Engineer: The target is a dioxygenase from Neisseriaceae, possibly a single domain of it: MSELTDYFRNEAPGAAAETLDFWLHECSLDEAPTAVEVAEWQAVFAARGGKFLRLAEQCRQWLAEEGA

The starting antibody Fv, numbered sequentially along each chain, is: VH: EVQLVESGGGLVQPGGSLRLSCAASGFTYSGYNMHWVRQAPGKGLEWVAYIGSSGSLISYADSVKGRFTISADTSKNTAYLQMNSLRAEDTAVYYCARGSEDSPLYLLYWGQGTLVTVSS VL: DIQMTQSPSSLSASVGDRVTITCRASQSVYNYLAWYQQKPGKAPKLLIYSASTLQSGVPSRFSGSRSGTDFTLTISSLQPEDFATYYCQQTLTPRRTFGQGTKVEIK

Computed backbone of the complex, before any changes:
């Protein structure tokens, strides 16, 4: 999913939020992201800061639920 | 079997409103996880709107944002497209479409389409 | 939005011909690309997903490939039932943008 990580690195907050929500919650079975991928996305959002911190928190919450 | 049936198309004047319906059967979901795609006469396909599996993720094409509203009624297995402030360029056949359980990314199931004509 | 540019807009071919249609994404979409076939008066039909995977029931003469942001649909030996319009669609983002289509006609 390197293209999604690059997309999240460059995209505006609103579009990124829609796309993140889709991949975290609308995909199941073989289409769901891995914990490694979501951790990469979290790091990208944390580094971007500002409005992206909410998206980083969404990734963190998802990772915590999958790790349980 | 999975089946989608659109309804609610017709002739309307510019500035008018219509509500389209997409009735789903053979799904365990109720009208969520649905796309609307339109096709103007003699033209290509244009994605219009999406409503996610929980109803909380909603996305629109820029050309319709602020004028169209997608929704679903879980008790009726039906998705809706409320179209307000209609313009001549909204004239099209409107399809509803969705993915399968195995791959929600790709539009496997399509309705037959319903025609919306916006004309003075 | 991610824009998908198809070429050619139309082509004429004979039964038995090898046909290629291309689609270029405005930015990388990885393998998140689908191809659809549409005949007049009918809803589109999914042919290929994930750039290169054939949907169940689709003849093996259809194939898809990716090179960077360029995607190709190939029909190895055109049949009478393949005269239709073909669309690509990116599926990386919820905004499922389509290419403008390629009409394949009888020569």
């Amino acid at each position: 999913m390197s293209e999604l990580t690059d997309y999240f690195r460059n995209e505006a907050p609103g579009a990124a939020a829609e796309t993140l929500d889709f991949w975290l919650h609308e995909c199941s079975l073989d289409e769901a992201p891995t914990a490694v991928e979501v951790a990469e996305w979290q790091a990208v959002f944390a580094a971007r800061g500002g409005k992206f911190l909410r998206l980083a928190e969404q990734c963190r919450q998802w990772l915590a639920e999958e790790g349980a | 079997e999975v089946q989608l049936v659109e309804s609610g198309g017709g002739l309307v004047q510019p500035g008018g409103s219509l509500r389209l319906s997409c009735a789903a059967s053979g799904f365990t979901y109720s009208g969520y996880n649905m796309h609307w795609v339109r096709q103007a006469p003699g033209k290509g396909l244009e994605w219009v709107a999406y409503i996610g599996s929980s109803g909380s993720l909603i996305s629109y094409a820029d050309s319709v944002k602020g004028r169209f509203t997608i929704s679903a009624d879980t008790s009726k297995n039906t998705a809706y497209l409320q179209m307000n402030s209609l313009r001549a360029e909204d004239t099209a056949v409107y399809y509803c479409a969705r993915g399968s359980e195995d791959s929600p990314l790709y539009l496997l199931y399509w309705g037959q389409g319903t025609l919306v004509t916006v004309s003075s | 939005d991610i824009q998908m540019t198809q070429s050619p807009s139309s082509l004429s071919a004979s039964v038995g011909d090898r046909v290629t249609i291309t689609c270029r994404a405005s930015q990388s979409v990885y393998n998140y690309l689908a191809w659809y076939q549409q005949k007049p008066g009918k809803a589109p039909k999914l042919l290929i997903y994930s750039a290169s995977t054939l949907q169940s029931g689709v003849p093996s003469r259809f194939s898809g490939s990716r090179s960077g942001t360029d995607f190709t649909l190939t029909i190895s030996s055109l049949q009478p039932e393949d005269f239709a319009t073909y669309y690509c669609q990116q599926t990386l983002t919820p905004r499922r943008t389509f290419g403008q289509g390629t009409k394949v006609e009888i020569k």

Analyst: All structures and outcomes here are computed, not measured.

Engineer: The first design is heavy Y50V, in CDR-H2, where the tyrosine rests against the target's F22. What happens?

Analyst: Predicted affinity falls sharply, and the model finds no dependable pose. Valine is probably too short to replace the contact between aromatic rings.

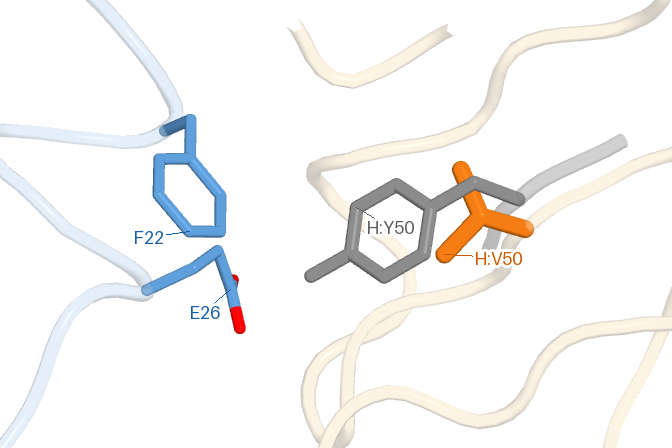
Heavy Y50V near target F22 and E26, with the old side chain gray, the new one orange and target residues blue. These views use one predicted model apiece and draw its polar contacts as dashes; the text counts only contacts that most of the models share.

Engineer: What about light Y30W with Y32S? These CDR-L1 tyrosines lie against target E3 and W23, respectively.

Analyst: The pair comes out behind in the prediction, with an uncertain pose. Serine may leave W23 uncovered, or tryptophan may crowd E3.

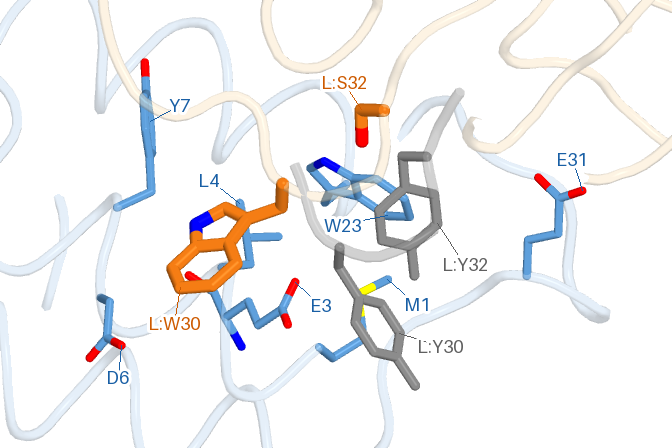
Light Y30W and Y32S, with target residues including E3, L4, Y7 and W23.

Engineer: Next are heavy D102R, in CDR-H3, and light L92M, in CDR-L3. The aspartate grazes target E31; the leucine contacts L4 and hydrogen-bonds to W23 through its backbone.

Analyst: This is a better predicted binder and becomes the parent. R102 forms a salt bridge with target D30 and a backbone hydrogen bond to S28. M92 keeps the leucine's contacts and adds Y7, while light R96 meets F22. Either fuller hydrophobic packing or shedding an acid beside an acidic surface could explain it.

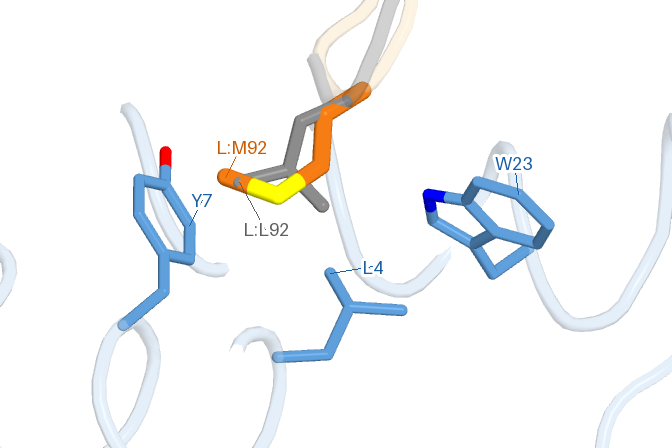
Light L92M with target L4, Y7 and W23.

Engineer: And light P94E? That CDR-L3 proline nestles against target E18, T19 and F22.

Analyst: A large predicted loss, with no reliable pose. Glutamate likely repels E18 and gives up proline's compact, loop-stiffening ring.

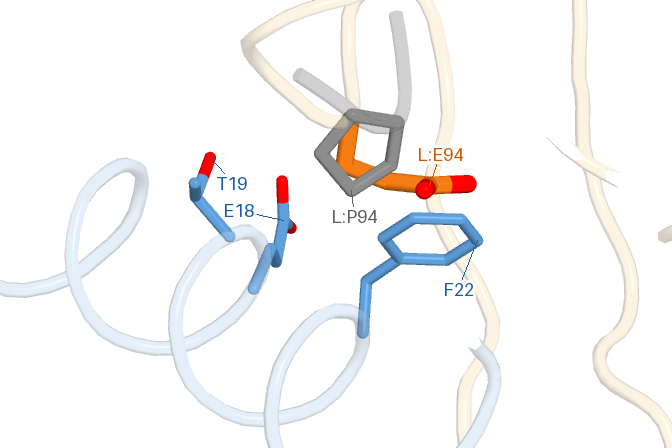
Light P94E with target E18, T19 and F22.

Engineer: How do heavy Y50P and S53R fare? Y50 covers target F22, and S53, also in CDR-H2, hydrogen-bonds to E26 through backbone and side chain.

Analyst: The design is inferior by the score, and its placement is unresolved. Losing Y50 is the likelier cause, given the valine result, but the arginine is not tested alone.

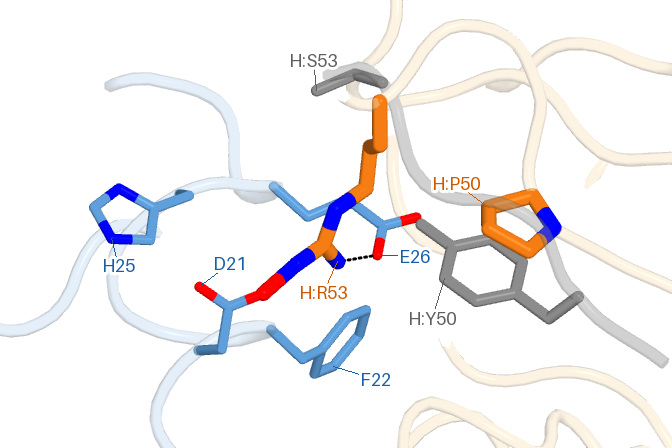
Heavy Y50P and S53R with target D21, F22, H25 and E26.

Engineer: Take heavy S59R with light P94D. The CDR-H2 serine hydrogen-bonds to target E18, and the proline touches E18, T19 and F22.

Analyst: It comes out far behind in the prediction, without a trustworthy pose. Another acid replacing the proline may be enough, whatever arginine does.

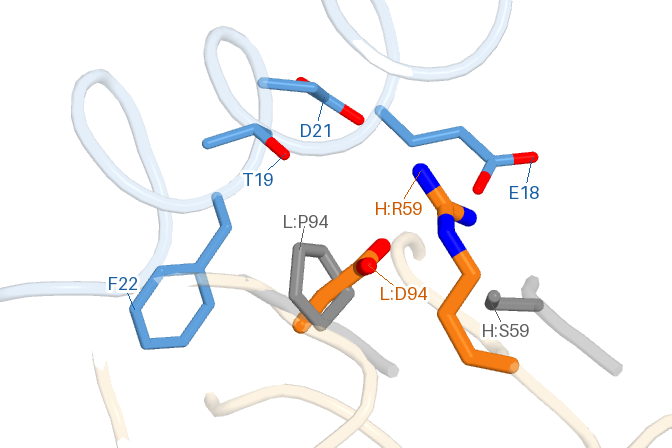
Heavy S59R and light P94D with target E18, T19, D21 and F22.

Engineer: Now light Y30R, at the tyrosine against target E3, with light P94G, at the proline beside E18, T19 and F22?

Analyst: Predicted affinity drops steeply, and no pose is convincing. Glycine is uncharged, so the proline's shape and rigidity may matter too, though Y30R could share the blame.

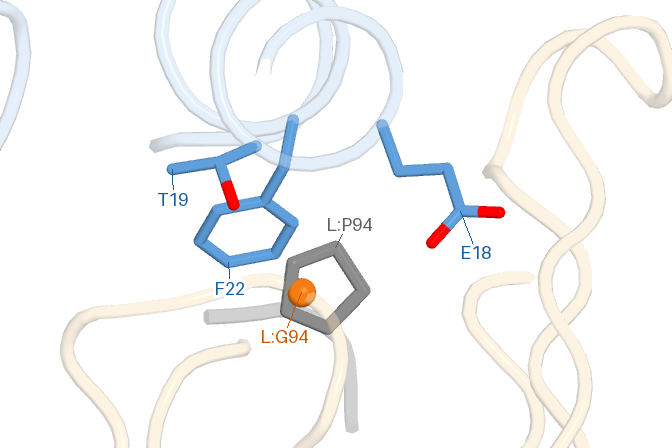
Light P94G with target E18, T19 and F22.

Engineer: What does heavy R102A do? The arginine pairs with target D30, and its backbone bonds to S28.

Analyst: The prediction is essentially unchanged, and the parent keeps arginine. Alanine retains the backbone bond without the salt bridge, so that bridge seems dispensable. The earlier gain more likely reflects light M92 or removal of the aspartate.

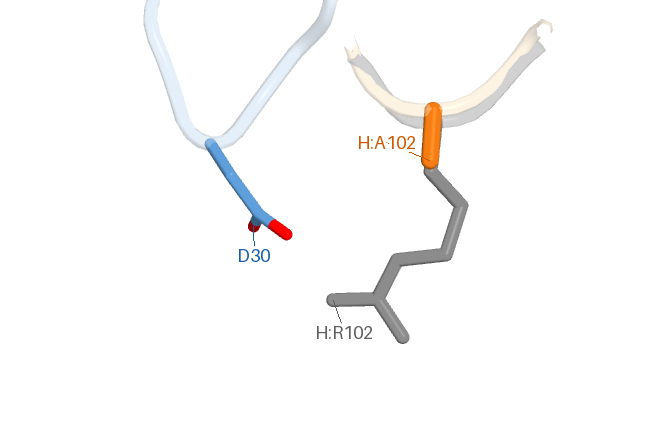
Heavy R102A with target D30.

Engineer: Consider heavy S103T with light T93I. The CDR-H3 serine hydrogen-bonds to target E31, and the CDR-L3 threonine leans on Y7.

Analyst: That makes a poorer predicted binder. I93 touches both Y7 and T19, but T103 only brushes E31. The lost hydrogen bond may outweigh the added packing, although neither edit is isolated.

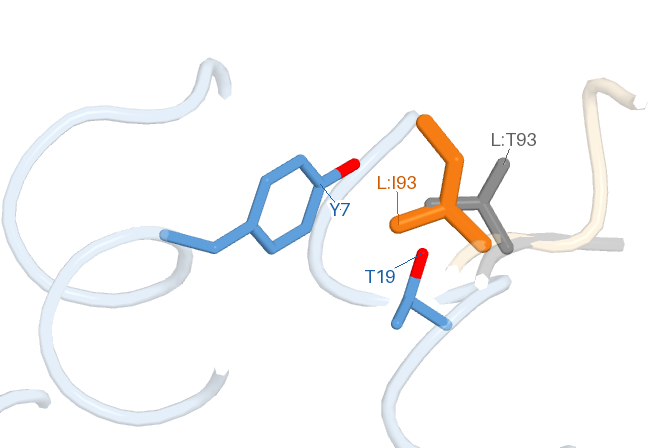
Light T93I with target Y7 and T19.

Engineer: And light T91N, where the CDR-L3 threonine just skims target W23?

Analyst: It is level with the parent by the score and is not kept. Asparagine makes no lasting target contact, suggesting this position contributes little.

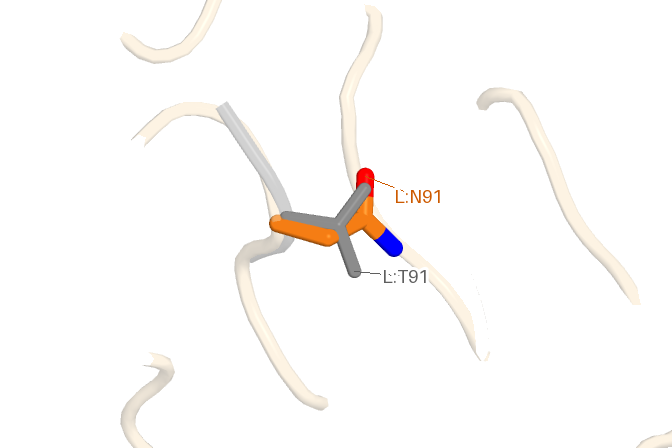
Light T91N, with no target residue near enough to draw.

Engineer: What about heavy S53H, replacing the serine that hydrogen-bonds to target E26?

Analyst: Predicted affinity holds about steady, so the parent stands. Histidine preserves the bonds and lies against E26, as heavy L57 now does, while light S28 loses its bond to E3. There seems to be room for a larger polar residue here.

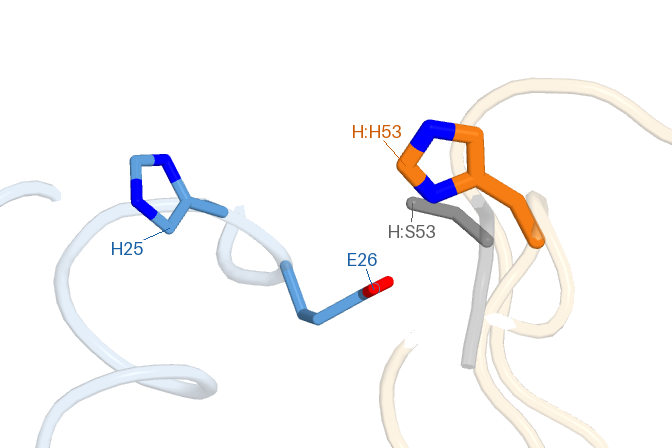
Heavy S53H with target H25 and E26.

Engineer: Next is heavy P104R. This CDR-H3 proline sits against C27, in a target loop.

Analyst: A predicted gain, and the new parent. Arginine keeps the C27 contact, hydrogen-bonds to the backbone of E26, and bonds to E31 through its own backbone. Heavy L57 reaches E26, while light R96 leaves F22. Proline lacks a backbone NH, so supplying one plausibly helps.

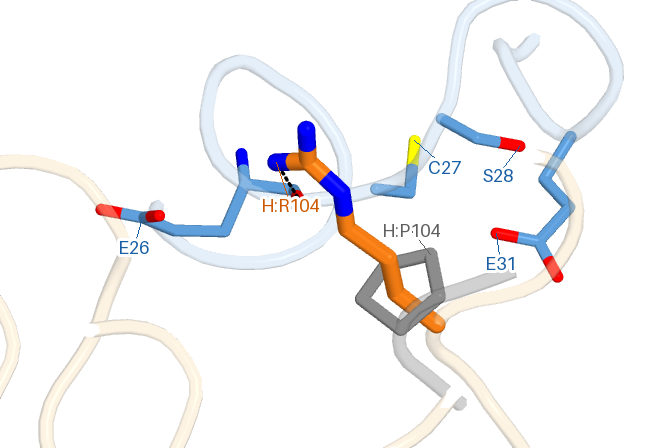
Heavy P104R with target E26, C27, S28 and E31.

Engineer: How about heavy N33K, in CDR-H1? The asparagine has no consistent contact with the target.

Analyst: Predicted affinity falls. Lysine hardly reaches target E26, though heavy Y50 gains a hydrogen bond to it. The contacts don't explain the loss.

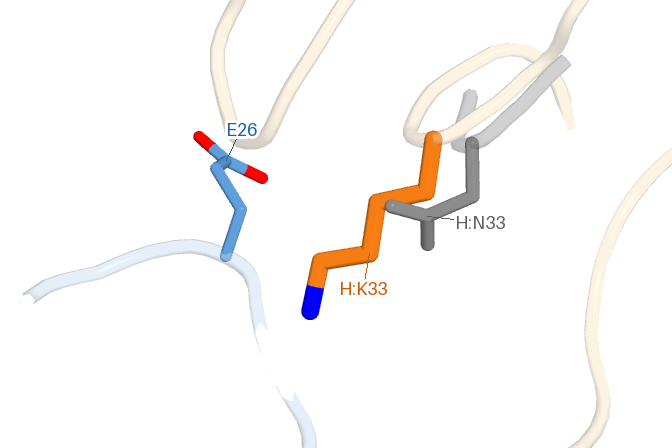
Heavy N33K with target E26.

Engineer: Then heavy I58M with light Y30L? The CDR-H2 isoleucine grazes target E18, and the tyrosine lies against E3.

Analyst: This design is inferior by the score. Methionine stays marginal, leucine still meets E3, and light R95 gains a salt bridge to E18. Tyrosine's broad ring may suit E3 better, but it is never replaced alone.

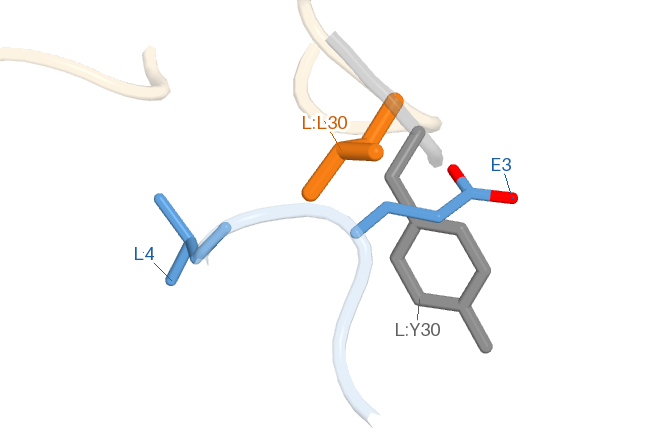
Light Y30L with target E3 and L4.

Engineer: Now heavy S53K with R104T. The serine hydrogen-bonds to target E26; the arginine touches C27 and bonds to E31 and the E26 backbone.

Analyst: It comes out ahead in the prediction, and both edits carry forward. K53 keeps the backbone bond to E26, lies along it and bonds to the backbone of C27. T104 gives up E26 but retains the C27 contact and backbone bond to E31, adding a side-chain bond there. Heavy S54 also bonds to E26. This richer network probably helps, though the credit can't be divided.

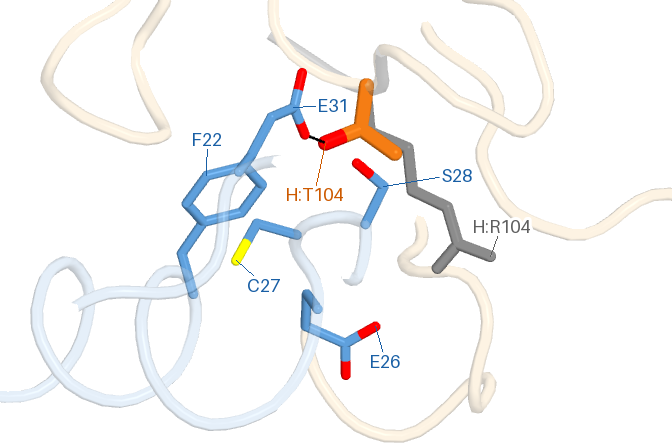
Heavy R104T with target F22, E26, C27, S28 and E31.

Engineer: What of heavy S56R, in CDR-H2, with light T91V? The old residues only brush target E26 and W23, respectively.

Analyst: There is no clear predicted change, and the parent stays. Both replacements remain peripheral, and heavy S103 loses its bond to E31. Positive charge merely near an acid apparently adds little.

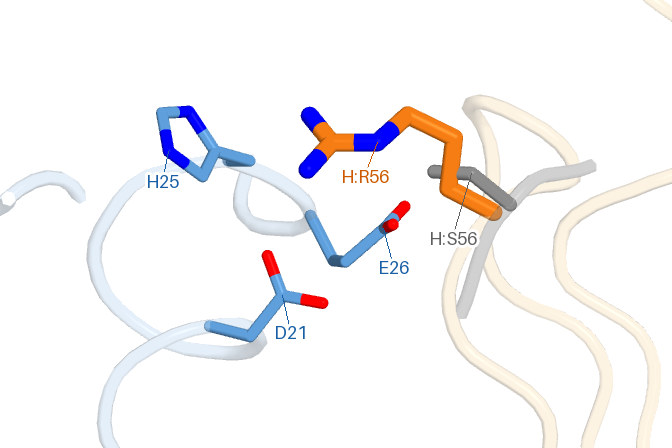
Heavy S56R with target D21, H25 and E26.

Engineer: And heavy L57I with light S28Y? The CDR-H2 leucine spans target E18, D21, F22 and E26; the CDR-L1 serine touches and hydrogen-bonds to E3.

Analyst: The result is a much poorer predicted binder. Isoleucine keeps only D21 and E26, tyrosine finds no stable contact, and light framework R66 loses its salt bridge to E3. Earlier branching may spoil the fit against F22, while the bulky ring may disrupt the hold on E3.

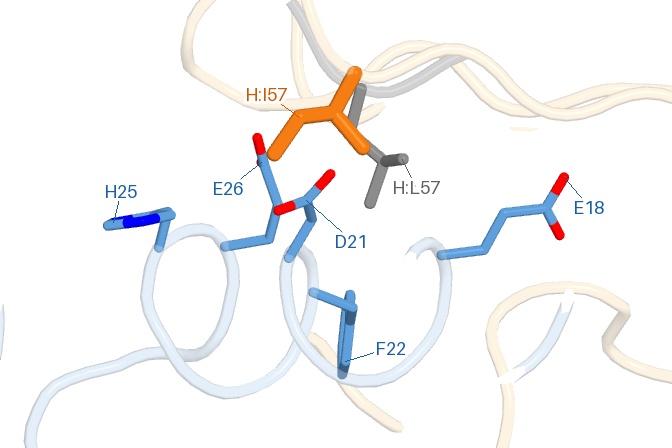
Heavy L57I with target E18, D21, F22, H25 and E26.

Engineer: Which design is best overall?

Analyst: The one carrying heavy S53K, D102R and P104T with light L92M. It comes out far ahead of the start in the prediction, with a moderately confident interface.

Its sequence is: VH: EVQLVESGGGLVQPGGSLRLSCAASGFTYSGYNMHWVRQAPGKGLEWVAYIGKSGSLISYADSVKGRFTISADTSKNTAYLQMNSLRAEDTAVYYCARGSERSTLYLLYWGQGTLVTVSS VL: DIQMTQSPSSLSASVGDRVTITCRASQSVYNYLAWYQQKPGKAPKLLIYSASTLQSGVPSRFSGSRSGTDFTLTISSLQPEDFATYYCQQTMTPRRTFGQGTKVEIK

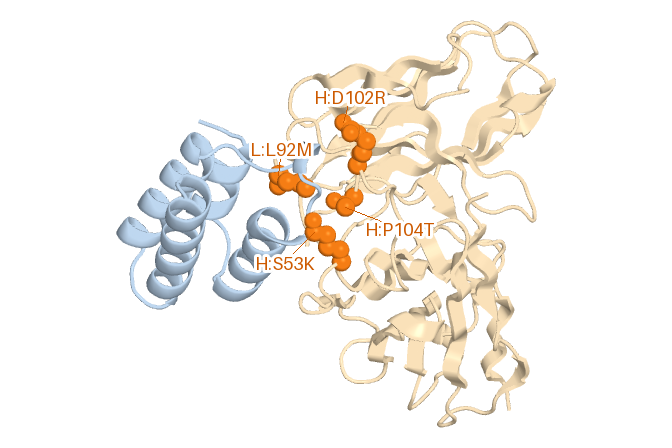
The final complex, with the target pale blue, the binder pale orange and side chains that differ from the start as orange spheres.

Engineer: So what does this target want from a binder?

Analyst: The predictions favor aromatic and aliphatic cover for its helical F22 and W23, from heavy Y50, L57 and L105 and light Y32 and P94, with flexible light M92 reaching L4 and Y7.

Around that core, they favor well-placed hydrogen bonds: heavy K53 and S54 at target E26 and C27, heavy S103 and a non-proline residue such as T104 at E31, and heavy S59 at E18. Light S28, Y30 and R66 hold E3. Heavy 102 accepts arginine or alanine, and light 91 appears tolerant.

They argue against replacing heavy Y50 or light P94, especially with an acid at the latter, and against lysine at heavy 33. On evidence from paired edits only, they also discourage changing the CDR-L1 contacts or heavy L57. Although the target is acidic, extra positive charge alone is no dependable route to higher predicted affinity.